# Varying a minibinder against a FliN-like domain protein

Leucines, prolines and alanines offer a binder plenty of nonpolar surface but no side-chain hydrogen bonds. At this site on the flagellar motor switch protein FliN-like C-terminal domain-containing protein, they lay among threonines, charged residues and exposed loop backbone. The chemical problem for a 77-residue minibinder was to cover that mixed surface without stranding polar groups away from water.

All structures and outcomes here are model predictions, and none has been checked by experiment.

Target sequence: MTASTLLSPSPPSLPRLSANEARARTLIARHGADLQVTLAPLAGADAEPAQWRLGFTPGVAEALRQSATLSADLEWAGARLRLGLPASAADAWLAARLPDVDVGALPPALVSTAIETLVAEVVAGLAEVSPGGPLRVVGRDGPASALAHGWTVAARHPVNGASIYATLDTDGLGLMLLAGLVGRAAPTANEIDLDAVPVRIRACLGWTHLTAAELRGLAPRDTLFLDHCLVSPDGELWLGADGQGLRVRRQDSSYLVTQGWTSLMTETPQPPQDAEAGAQTPLDIDAIPVRLTFELGERQITLGELRKLQPGETFDLERPLADGPVLVRANGALVGSGELVEIDGRIGVTLHRLGKAGA

Starting binder: SPSKEINEEVVERLVEIIKKYYPEFSDEEIREEVRRQIREVINNPDFDVETKEDFKTLAKVLLYVFNVRSIELRQAQ

The two are predicted to dock like this:
Amino acid sequence: MTASTLLSPSPPSLPRLSANEARARTLIARHGADLQVTLAPLAGADAEPAQWRLGFTPGVAEALRQSATLSADLEWAGARLRLGLPASAADAWLAARLPDVDVGALPPALVSTAIETLVAEVVAGLAEVSPGGPLRVVGRDGPASALAHGWTVAARHPVNGASIYATLDTDGLGLMLLAGLVGRAAPTANEIDLDAVPVRIRACLGWTHLTAAELRGLAPRDTLFLDHCLVSPDGELWLGADGQGLRVRRQDSSYLVTQGWTSLMTETPQPPQDAEAGAQTPLDIDAIPVRLTFELGERQITLGELRKLQPGETFDLERPLADGPVLVRANGALVGSGELVEIDGRIGVTLHRLGKAGA
Amino acid sequence: SPSKEINEEVVERLVEIIKKYYPEFSDEEIREEVRRQIREVINNPDFDVETKEDFKTLAKVLLYVFNVRSIELRQAQ
């Protein structure tokens, strides 16, 4: 027992979050990318107040943490936080706040003073809008504390858009307070061009299940019935991806959308059939179920194009679906082709070609 | 080389500049911070508060310090 236990691999450890911590992180991700902080002009400056924008990204790259040699400890309504600043970030922030000062020539002691002042300025600005009570600096360059939630903070210059990076570490209460603060802001728009994301859609006619042995016994000219038919009684076709799709009807050279995008799960789900059969199955490979799917074709479109396919809209496919052979796939692999037939009111497929060359 | 002594004429000139913009602070409060900052840089061979350029630089940093302290003072009231 002991020697085998010592050699057993340990399971990988995962970061652990409570459900509340996960929700707080999600709120910060959705709302915390663009938190506005207004900095008043300094005495004697002829300038408008500047709106700096703060963004919070989960995690801290090791290089950033190593470079963050300046630190401030914060208390926020009983929560503990620690801000870390690299020298390069300090220089960039000071250049923005003290434009008539050559920051690169400042003595280190004055750089430190100016950074403490900048942190205090930001804290003072946030204190006026803080939902959880005062946020204050309680120490500088003190011993590190075990703070579980690390963030990369980006401060964006209001004019040139340049980003200045810092670290922020919080305890669990600090995470909740940060989520509460940023959750008051409008969520940041998604930067992903969703309209350009590709989606592969297929004109699926239906499916059936065979055992591996039954699949091996198929021959050209065999006719298979569809256990589940997606062709409507009116001859409408299902155009789908990943268990979702829309219905279309052919109109001459185009297709009319008759039902918008919806879940295939609107059909009655089968109960799990093999929960108890798994216990009785010595490994008979010939009895393994294979899903045969029958399709008229596929096309890649974008999410932008798919969004436009509302009921009543028409569109063209490069190849008409009804003019091509029925494609037969076994667990997704193209294994043949055939044609639709109707036998005694049921839809089936008569196989024409079988084998890997039928792809 | 031995530590330089703080030039009190420089201190009083900085106090006067800061007091002009932040009269809500007492002369002693301002002077205490001015001396503290001068003490932190007095032995730096690349920074001499008695030169025109470095005096202006220090004054601008101190004005920033007192700008923020003025905000904090208003919030405490």
């Amino acid at each position: 027992m002991t020697a085998s236990t010592l050699l057993s691999p340990s399971p990988p450890s995962l970061p652990r979050l409570s459900a509340n911590e996960a929700r707080a992180r999600t709120l910060i991700a959705r709302h915390g990318a663009d938190l506005q902080v207004t900095l008043a002009p300094l005495a004697g400056a002829d300038a408008e107040p500047a709106q700096w924008r703060l963004g919070f990204t989960p995690g801290v790259a090791e290089a950033l943490r190593q470079s963050a040699t300046l630190s401030a400890d914060l208390e926020w309504a009983g929560a503990r936080l620690r801000l870390g600043l690299p020298a390069s970030a300090a220089d960039a922030w000071l250049a923005a706040r003290l434009p008539d000062v050559d920051v690169g020539a400042l003595p280190p002691a004055l750089v430190s003073t100016a950074i403490e002042t900048l942190v205090a300025e930001v804290v003072a600005g946030l204190a006026e809008v803080s939902p959880g009570g005062p946020l204050r600096v309680v120490g500088r360059d003190g011993p590190a504390s075990a703070l579980a939630h690390g963030w990369t903070v980006a401060a964006r210059h209001p004019v040139n858009g340049a980003s200045i990076y810092a670290t922020l570490d919080t305890d669990g209460l600090g995470l909740m307070l940060l989520a509460g603060l940023v959750g008051r802001a409008a969520p940041t728009a998604n930067e992903i061009d969703l309209d350009a994301v590709p989606v592969r859609i297929r004109a699926c006619l239906g499916w059936t299940h065979l055992t591996a042995a039954e699949l091996r016994g198929l021959a050209p000219r065999d006719t298979l019935f569809l256990d589940h038919c997606l062709v409507s009684p009116d001859g409408e076709l299902w155009l789908g991806a990943d268990g979702q799709g829309l219905r279309v009807r052919r109109q001459d050279s185009s297709y009319l959308v008759t039902q918008g995008w919806t879940s295939l799960m609107t059909e009655t789900p089968q109960p799990p059939q093999d929960a108890e059969a798994g216990a009785q199955t010595p490994l008979d490979i010939d009895a393994i179920p294979v899903r045969l799917t029958f399709e008229l074709g596929e096309r890649q479109i974008t999410l932008g194009e798919l969004r436009k396919l509302q009921p009543g809209e028409t569109f063209d496919l490069e190849r008409p679906l009804a003019d091509g052979p029925v494609l037969v796939r076994a667990n997704g692999a193209l294994v043949g082709s055939g044609e639709l037939v109707e036998i005694d009111g049921r839809i089936g497929v008569t196989l024409h070609r079988l084998g890997k060359a039928g792809a | 080389s031995p530590s330089k002594e703080i030039n009190e004429e420089v201190v009083e000139r900085l106090v006067e500049i800061i007091k002009k913009y932040y009269p809500e602070f007492s002369d002693e409060e301002i002077r205490e911070e001015v001396r503290r900052q001068i003490r932190e840089v007095i032995n730096n061979p690349d920074f001499d508060v008695e030169t025109k350029e470095d005096f202006k630089t220090l004054a601008k940093v101190l004005l920033y310090v007192f700008n923020v302290r003025s905000i904090e003072l208003r919030q405490a009231q």

In the starting model, the binder's third helix placed Tyr64 among target Leu42, Arg97, Leu98, Thr117, Leu118 and Glu121. Binder Val41 and Phe47 covered target Pro107 and Leu110, while binder Tyr21 and Tyr22 rested on target Ala43. A script chose the mutations, and each variant was built on and compared with the incumbent, the best design up to that point.

## Variant 1: Phe47Ile and Val61Gln

Phe47Ile and Val61Gln together had a strongly negative predicted effect. In a binder loop, Phe47 had covered target Pro107 and Leu110, but isoleucine reached only the proline. On the third helix, Val61 had grazed target Leu98, Leu106, Leu110 and Thr113, whereas glutamine hydrogen-bonded to the Leu110 backbone.

The binder shifted, its Gln37 left target Thr113, and its Leu58 left target Leu110. Reduced cover and an amide among leucines were both plausible causes, and the pairing could not separate them.

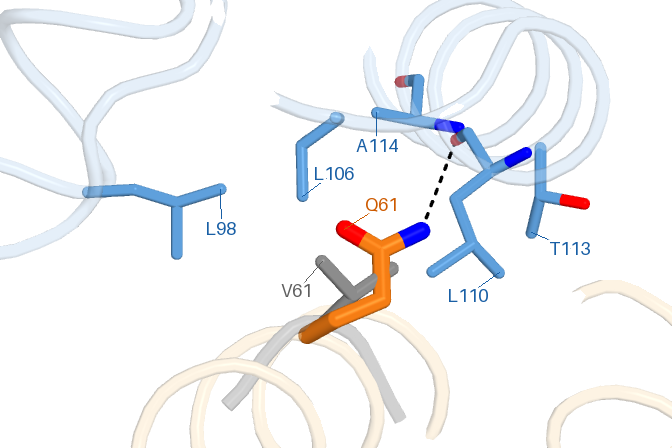
Val61Gln beside target Leu98, Leu106, Leu110 and Thr113, with the old side chain gray, the new one orange and target residues blue. Each close-up shows one of several predicted models, with close polar atoms joined by dashes; the text goes by what most predictions agree on, which may be fewer bonds.

## Variant 2: Val65Thr and Ile71Leu

For Val65Thr with Ile71Leu, both on the third helix, the predicted effect was neutral. Threonine, similar in size to valine, remained at the fringe of target Thr113 and Thr117. Leu71 settled against target Ala124, which isoleucine had only brushed, while binder Gln37 lost its hydrogen bond to target Thr113. These small changes may have cancelled or mattered little, and the starting design remained the incumbent.

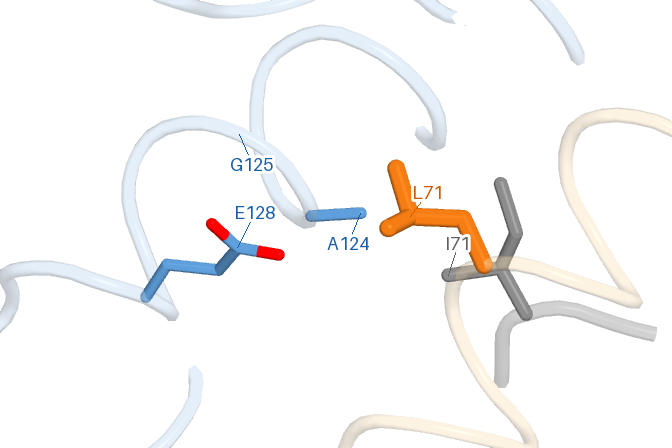
Ile71Leu near target Ala124, Gly125 and Glu128.

## Variant 3: Asn67Arg

Asn67Arg, on the third helix, was predicted to make no appreciable difference. Asparagine had rested on target Leu42. Arginine extended this contact to Ala40 and Pro41 and hydrogen-bonded to the Pro41 backbone, but it also brought a positive charge close to target Arg97. Repulsion may have offset the wider contact, and the mutation was not kept.

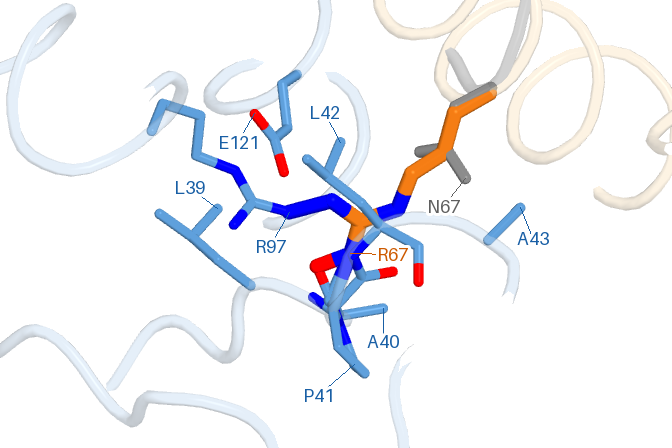
Asn67Arg with target Ala40, Pro41, Leu42 and Arg97.

## Variant 4: Asn67His

The predicted effect of Asn67His was positive. The ring kept asparagine's contact with target Leu42 and added target Ala40. Histidine is compact and mostly uncharged at neutral pH, so it probably covered more of this loop without the repulsion that arginine met near target Arg97. This variant became the incumbent.

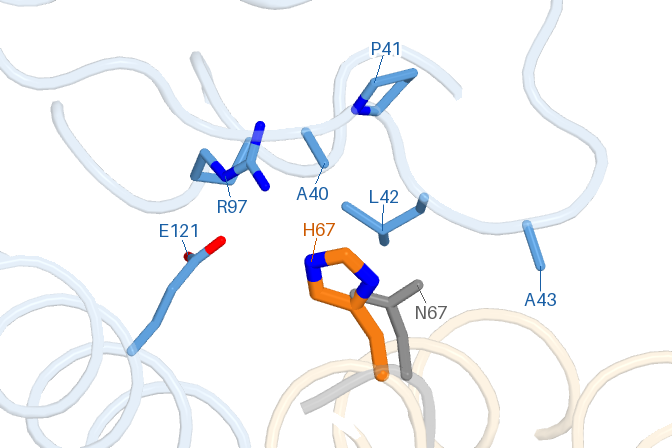
Asn67His with target Ala40, Leu42, Arg97 and Glu121.

## Variant 5: Val61Ile and Gln75Arg

Combining Val61Ile and Gln75Arg on the third helix gave a positive predicted effect. Isoleucine, one carbon larger than valine, turned glancing contacts with target Leu106 and Leu110 into close packing. Gln75 had lain against target Ala124, hydrogen-bonding to its backbone and to Glu128. Arginine bonded to the backbones of Ala124 and Ala127 and lay against Glu128.

Binder His67 also gained hydrogen bonds to target Arg97, Glu121 and the Ala40 backbone, while binder Lys60 drew away from target Asp100. Better filling among the leucines and arginine's reach toward backbone carbonyls could each have helped. Both mutations were carried forward.

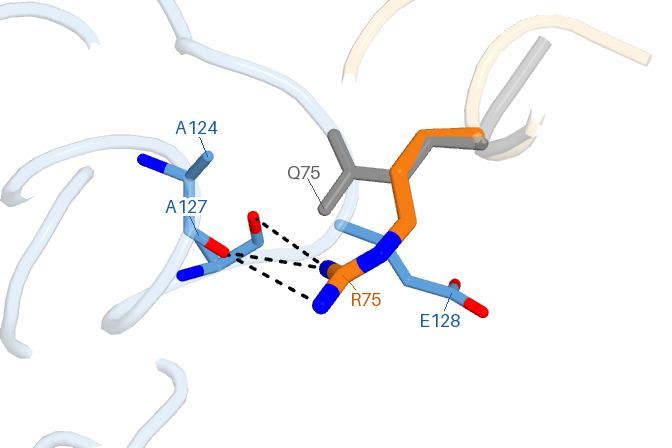
Gln75Arg near target Ala124, Ala127 and Glu128, with the old binder laid onto the new pose.

## Variant 6: Asn44Tyr

With Asn44Tyr, in a binder loop, the predicted effect was neutral. Tyrosine lay against target Pro107 and Pro108, which asparagine had scarcely reached. Aromatic rings often pair well with proline, but this contact may have been too peripheral to matter. The incumbent kept Asn44.

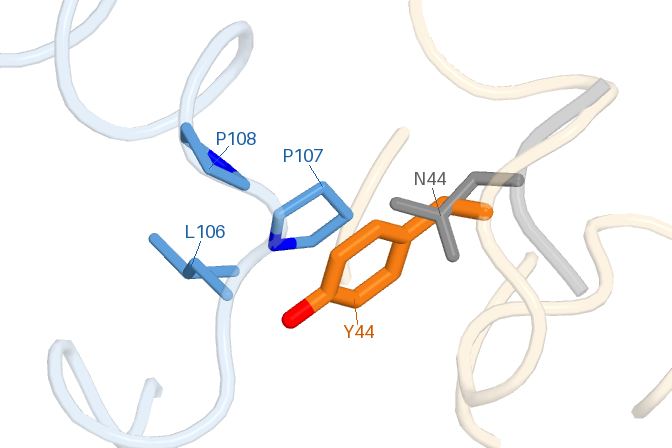
Asn44Tyr beside target Leu106, Pro107 and Pro108.

## Variant 7: Tyr64Phe

Tyr64Phe left the prediction essentially unchanged. This third-helix ring still packed on target Arg97, Leu98, Thr117, Leu118 and Glu121, and now on Leu42, but without the hydroxyl its hydrogen bond to Glu121 disappeared.

Elsewhere, binder Lys60 gained a hydrogen bond to the target Asp100 backbone, Ile61 slipped off target Leu110, and His67 lost its bonds to target Ala40 and Arg97. The hydroxyl thus appeared dispensable, although Tyr64 stayed in the incumbent.

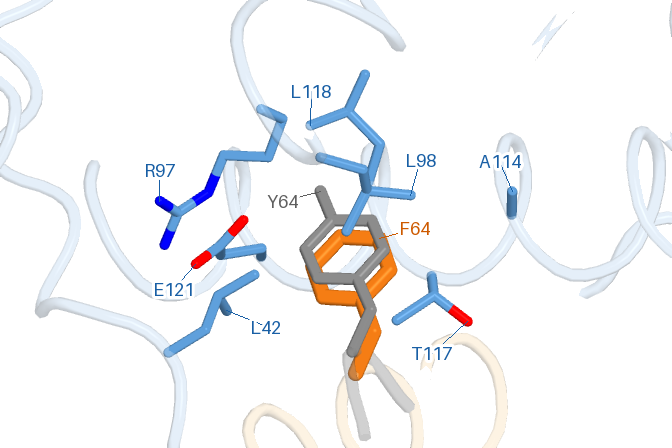
Tyr64Phe among target Leu42, Arg97, Leu98, Thr117, Leu118 and Glu121.

## Variant 8: Tyr22Glu and Leu58Arg

A strongly negative predicted effect followed from Tyr22Glu and Leu58Arg. Loop residue Tyr22 had covered target Ala43, which glutamate hardly reached. On the third helix, Arg58 still packed on target Leu110, but put a charged group where leucine had offered only hydrocarbon.

Binder Gln37 lost target Thr113, and His67 lost its bond to target Glu121. New contacts, including a salt bridge from binder Lys60 to target Asp100, did not compensate. Charge at either nonpolar contact could have been responsible.

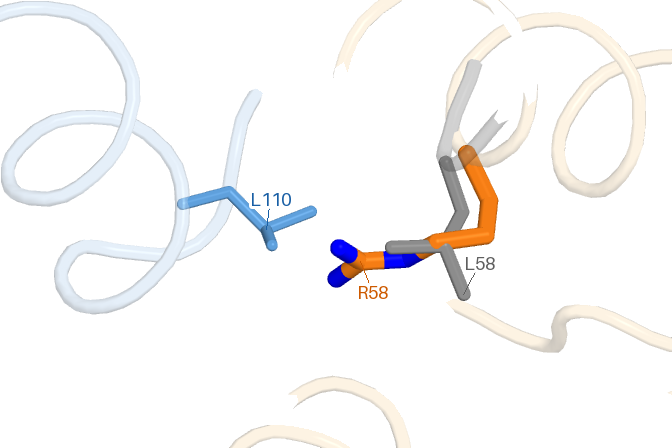
Leu58Arg next to target Leu110.

## Variant 9: Val68Tyr

Val68Tyr, on the third helix, came out negative in the prediction. Valine had fitted against target Thr117, Ala120 and Glu121, whereas tyrosine retained only Ala120. Binder Lys60 regained target Asp100, but His67 lost its bond to the target Ala40 backbone and Arg75 came off target Glu128. The ring was probably too large for a place where the helices approached closely, so Val68 stayed.

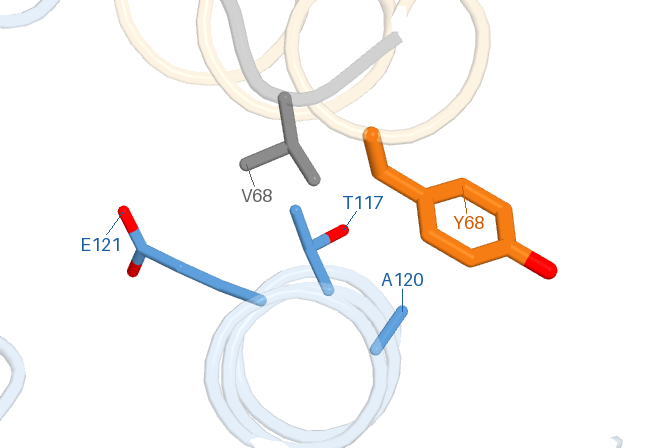
Val68Tyr against target Thr117, Ala120 and Glu121.

## Variant 10: Ser1Gly and Asp27Val

The predicted effect of Ser1Gly with Asp27Val was negligible. Neither the binder's N-terminus nor this second-helix position held a steady target contact, before or after. Binder Ile61 nevertheless lost its packing on target Leu106 and Leu110, and Lys60 picked up target Asp100, a caution against reading much into any single modelled contact. Neither mutation was retained.

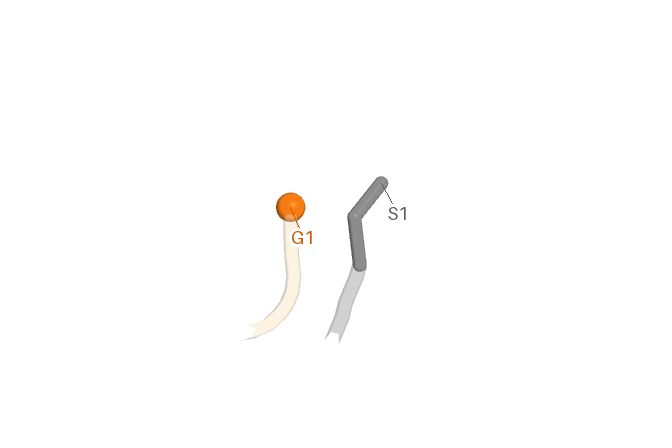
Ser1Gly, with no target residue close enough to be drawn.

## Variant 11: Ile18Val and Glu72Ile

Ile18Val and Glu72Ile produced a positive predicted effect. Position 18, on the first helix, had no steady target contact in either form. On the third helix, Glu72 had brushed target Ala120, and isoleucine made no lasting contact.

Elsewhere, binder Tyr22 gained a hydrogen bond to the target Ala43 backbone, Thr57 met target Val101, and Tyr64 reached target Leu94. Binder Leu58, Lys60 and His67 gave up contacts with target Leu110, Val101 and Arg97, respectively. The mutated residues' own contacts did not explain the gain, which may have reflected a subtle resettling of the binder. Both mutations entered the incumbent.

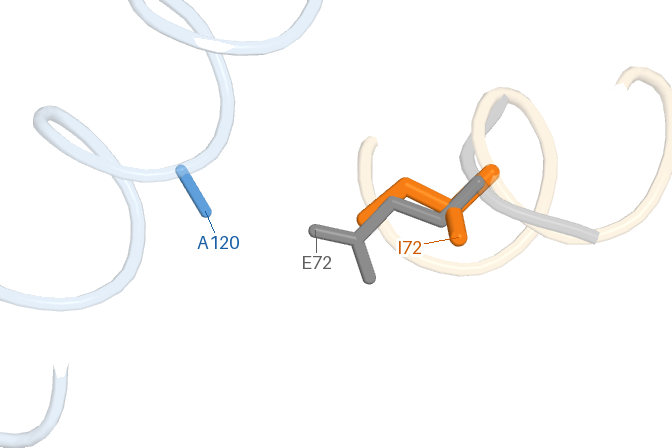
Glu72Ile near target Ala120.

## Variant 12: Asn44Val

No clear predicted effect came from Asn44Val. Valine packed on target Pro107, where the loop asparagine had only skimmed Pro107 and Pro108. As with tyrosine, added nonpolar contact here seemed to count for little, and the incumbent stood.

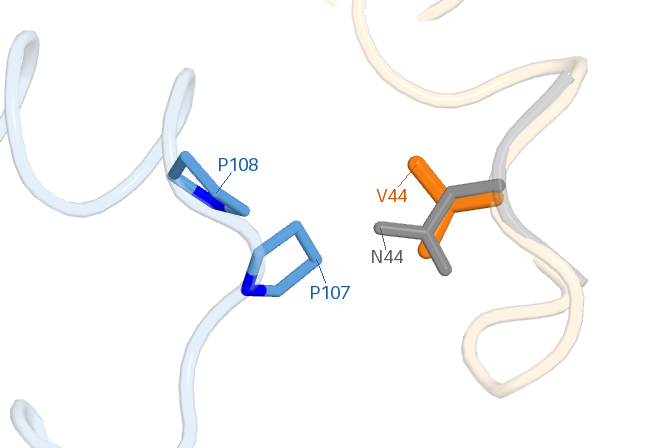
Asn44Val beside target Pro107 and Pro108.

## Variant 13: Glu40Gln and Arg75His

Glu40Gln paired with Arg75His was neutral in the prediction. On the second helix, glutamine rested on target Ala109 just as glutamate had. His75 kept arginine's packing on target Ala124 and Glu128, but hydrogen-bonded to the Glu128 backbone instead of those of Ala124 and Ala127. Unless the mutations offset each other, neither charge was essential. The pair was not adopted.

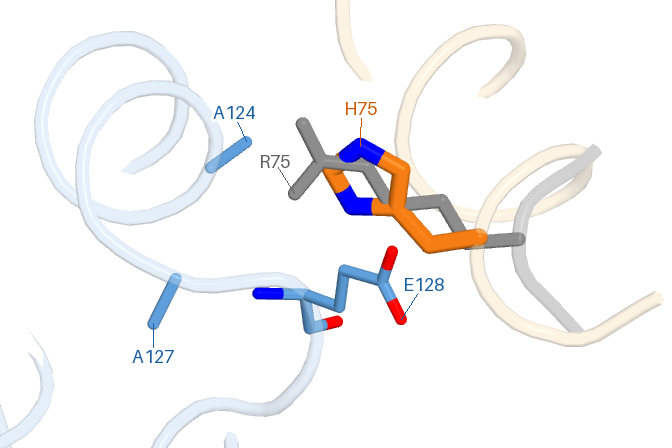
Arg75His with target Ala124, Ala127 and Glu128.

## Variant 14: Val41Leu and Ile61Arg

The predicted effect of Val41Leu with Ile61Arg was strongly negative. Val41, on the second helix, had packed on target Pro107 and Leu110, and Ile61 on target Leu98, Leu106 and Leu110. The model could no longer place the binder reliably, so no new contacts could be read. Forcing a long, charged side chain among leucines seemed the likelier cause, though the larger Leu41 may also have crowded the interface.

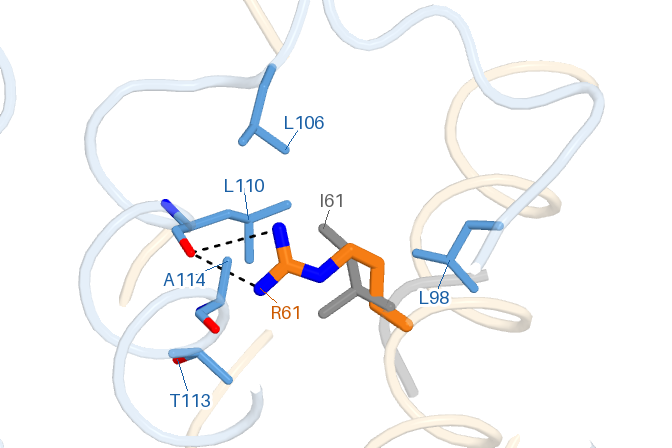
Ile61Arg with target Leu98, Leu106, Leu110 and Thr113.

## Variant 15: Asn44Trp

Asn44Trp had a neutral predicted effect. The indole covered target Pro107 and Pro108, which asparagine had only skimmed. Even this large ring matched the results for tyrosine and valine, suggesting a tolerant loop position at the rim of the interface. Asn44 remained.

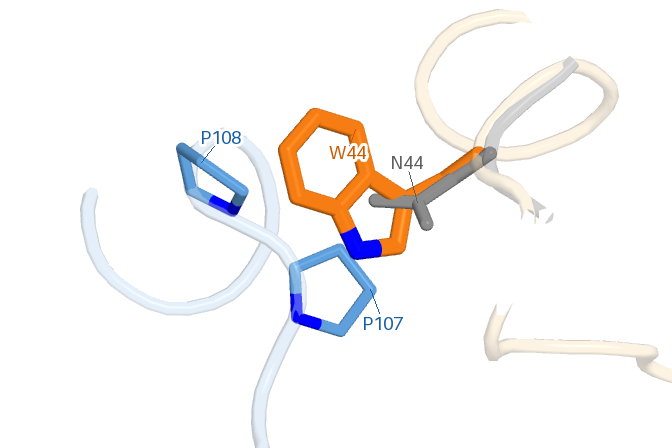
Asn44Trp beside target Pro107 and Pro108.

## Variant 16: Gln37Arg

For Gln37Arg, on the second helix, the prediction was about level with the incumbent. Arginine reproduced glutamine's packing and hydrogen bond with target Thr113, and binder Leu58 regained target Leu110. Either long polar side chain apparently served the threonine, and Gln37 was kept.

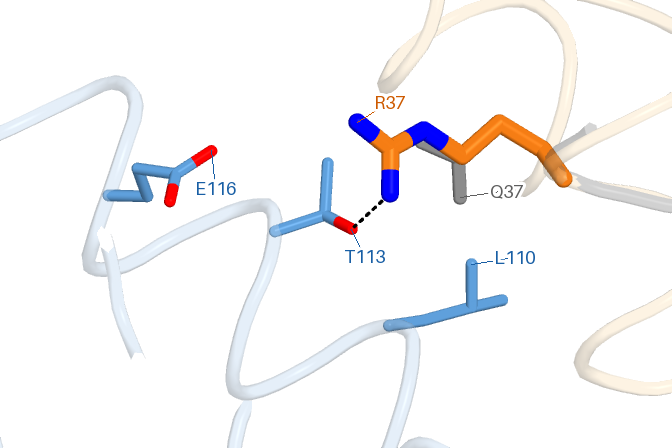
Gln37Arg near target Leu110, Thr113 and Glu116.

## The final design

Variant 11 was the best overall, carrying Ile18Val, Val61Ile, Asn67His, Glu72Ile and Gln75Arg. Its predicted advantage over the start was large, and its interface was modelled with confidence.

Final binder: SPSKEINEEVVERLVEIVKKYYPEFSDEEIREEVRRQIREVINNPDFDVETKEDFKTLAKILLYVFHVRSIILRRAQ

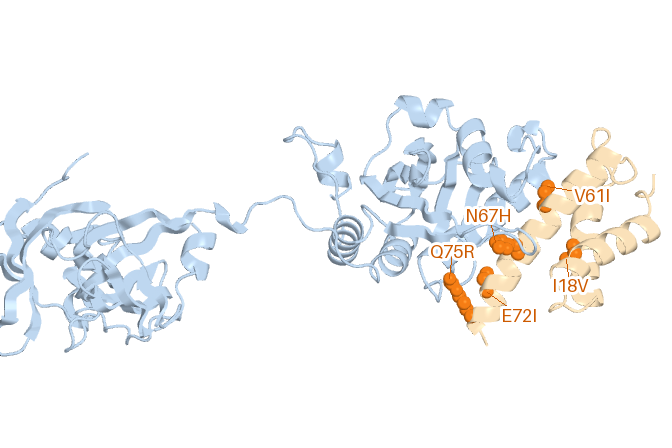
The whole final complex, with the target pale blue, the binder pale orange and side chains that differ from the start as orange spheres.

## What the predictions favored at this site

The predictions favored close nonpolar cover of target Leu98, Leu106, Pro107 and Leu110, supplied by binder Val41, Phe47 and Ile61. Along the third helix, they favored keeping an aromatic ring at 64, with the hydroxyl optional, and a small side chain such as valine at 68 against target Thr117, Ala120 and Glu121.

Around that core, histidine at binder position 67 suited the target's Ala40 to Leu42 loop better than asparagine or arginine. Position 75 accommodated arginine or histidine bonding to backbone near target Ala124, and position 37 accepted glutamine or arginine at target Thr113. Binder Tyr21 and Tyr22 covered target Ala43. Val18 and Ile72 were favored as a pair, for no evident contact reason, while extra packing at 44 brought no predicted gain.

The predictions argued against a bulky ring at binder position 68. They also disfavored variants with polar or charged residues at 61, or with charges at 22 and 58, although each of those mutations was seen only alongside another.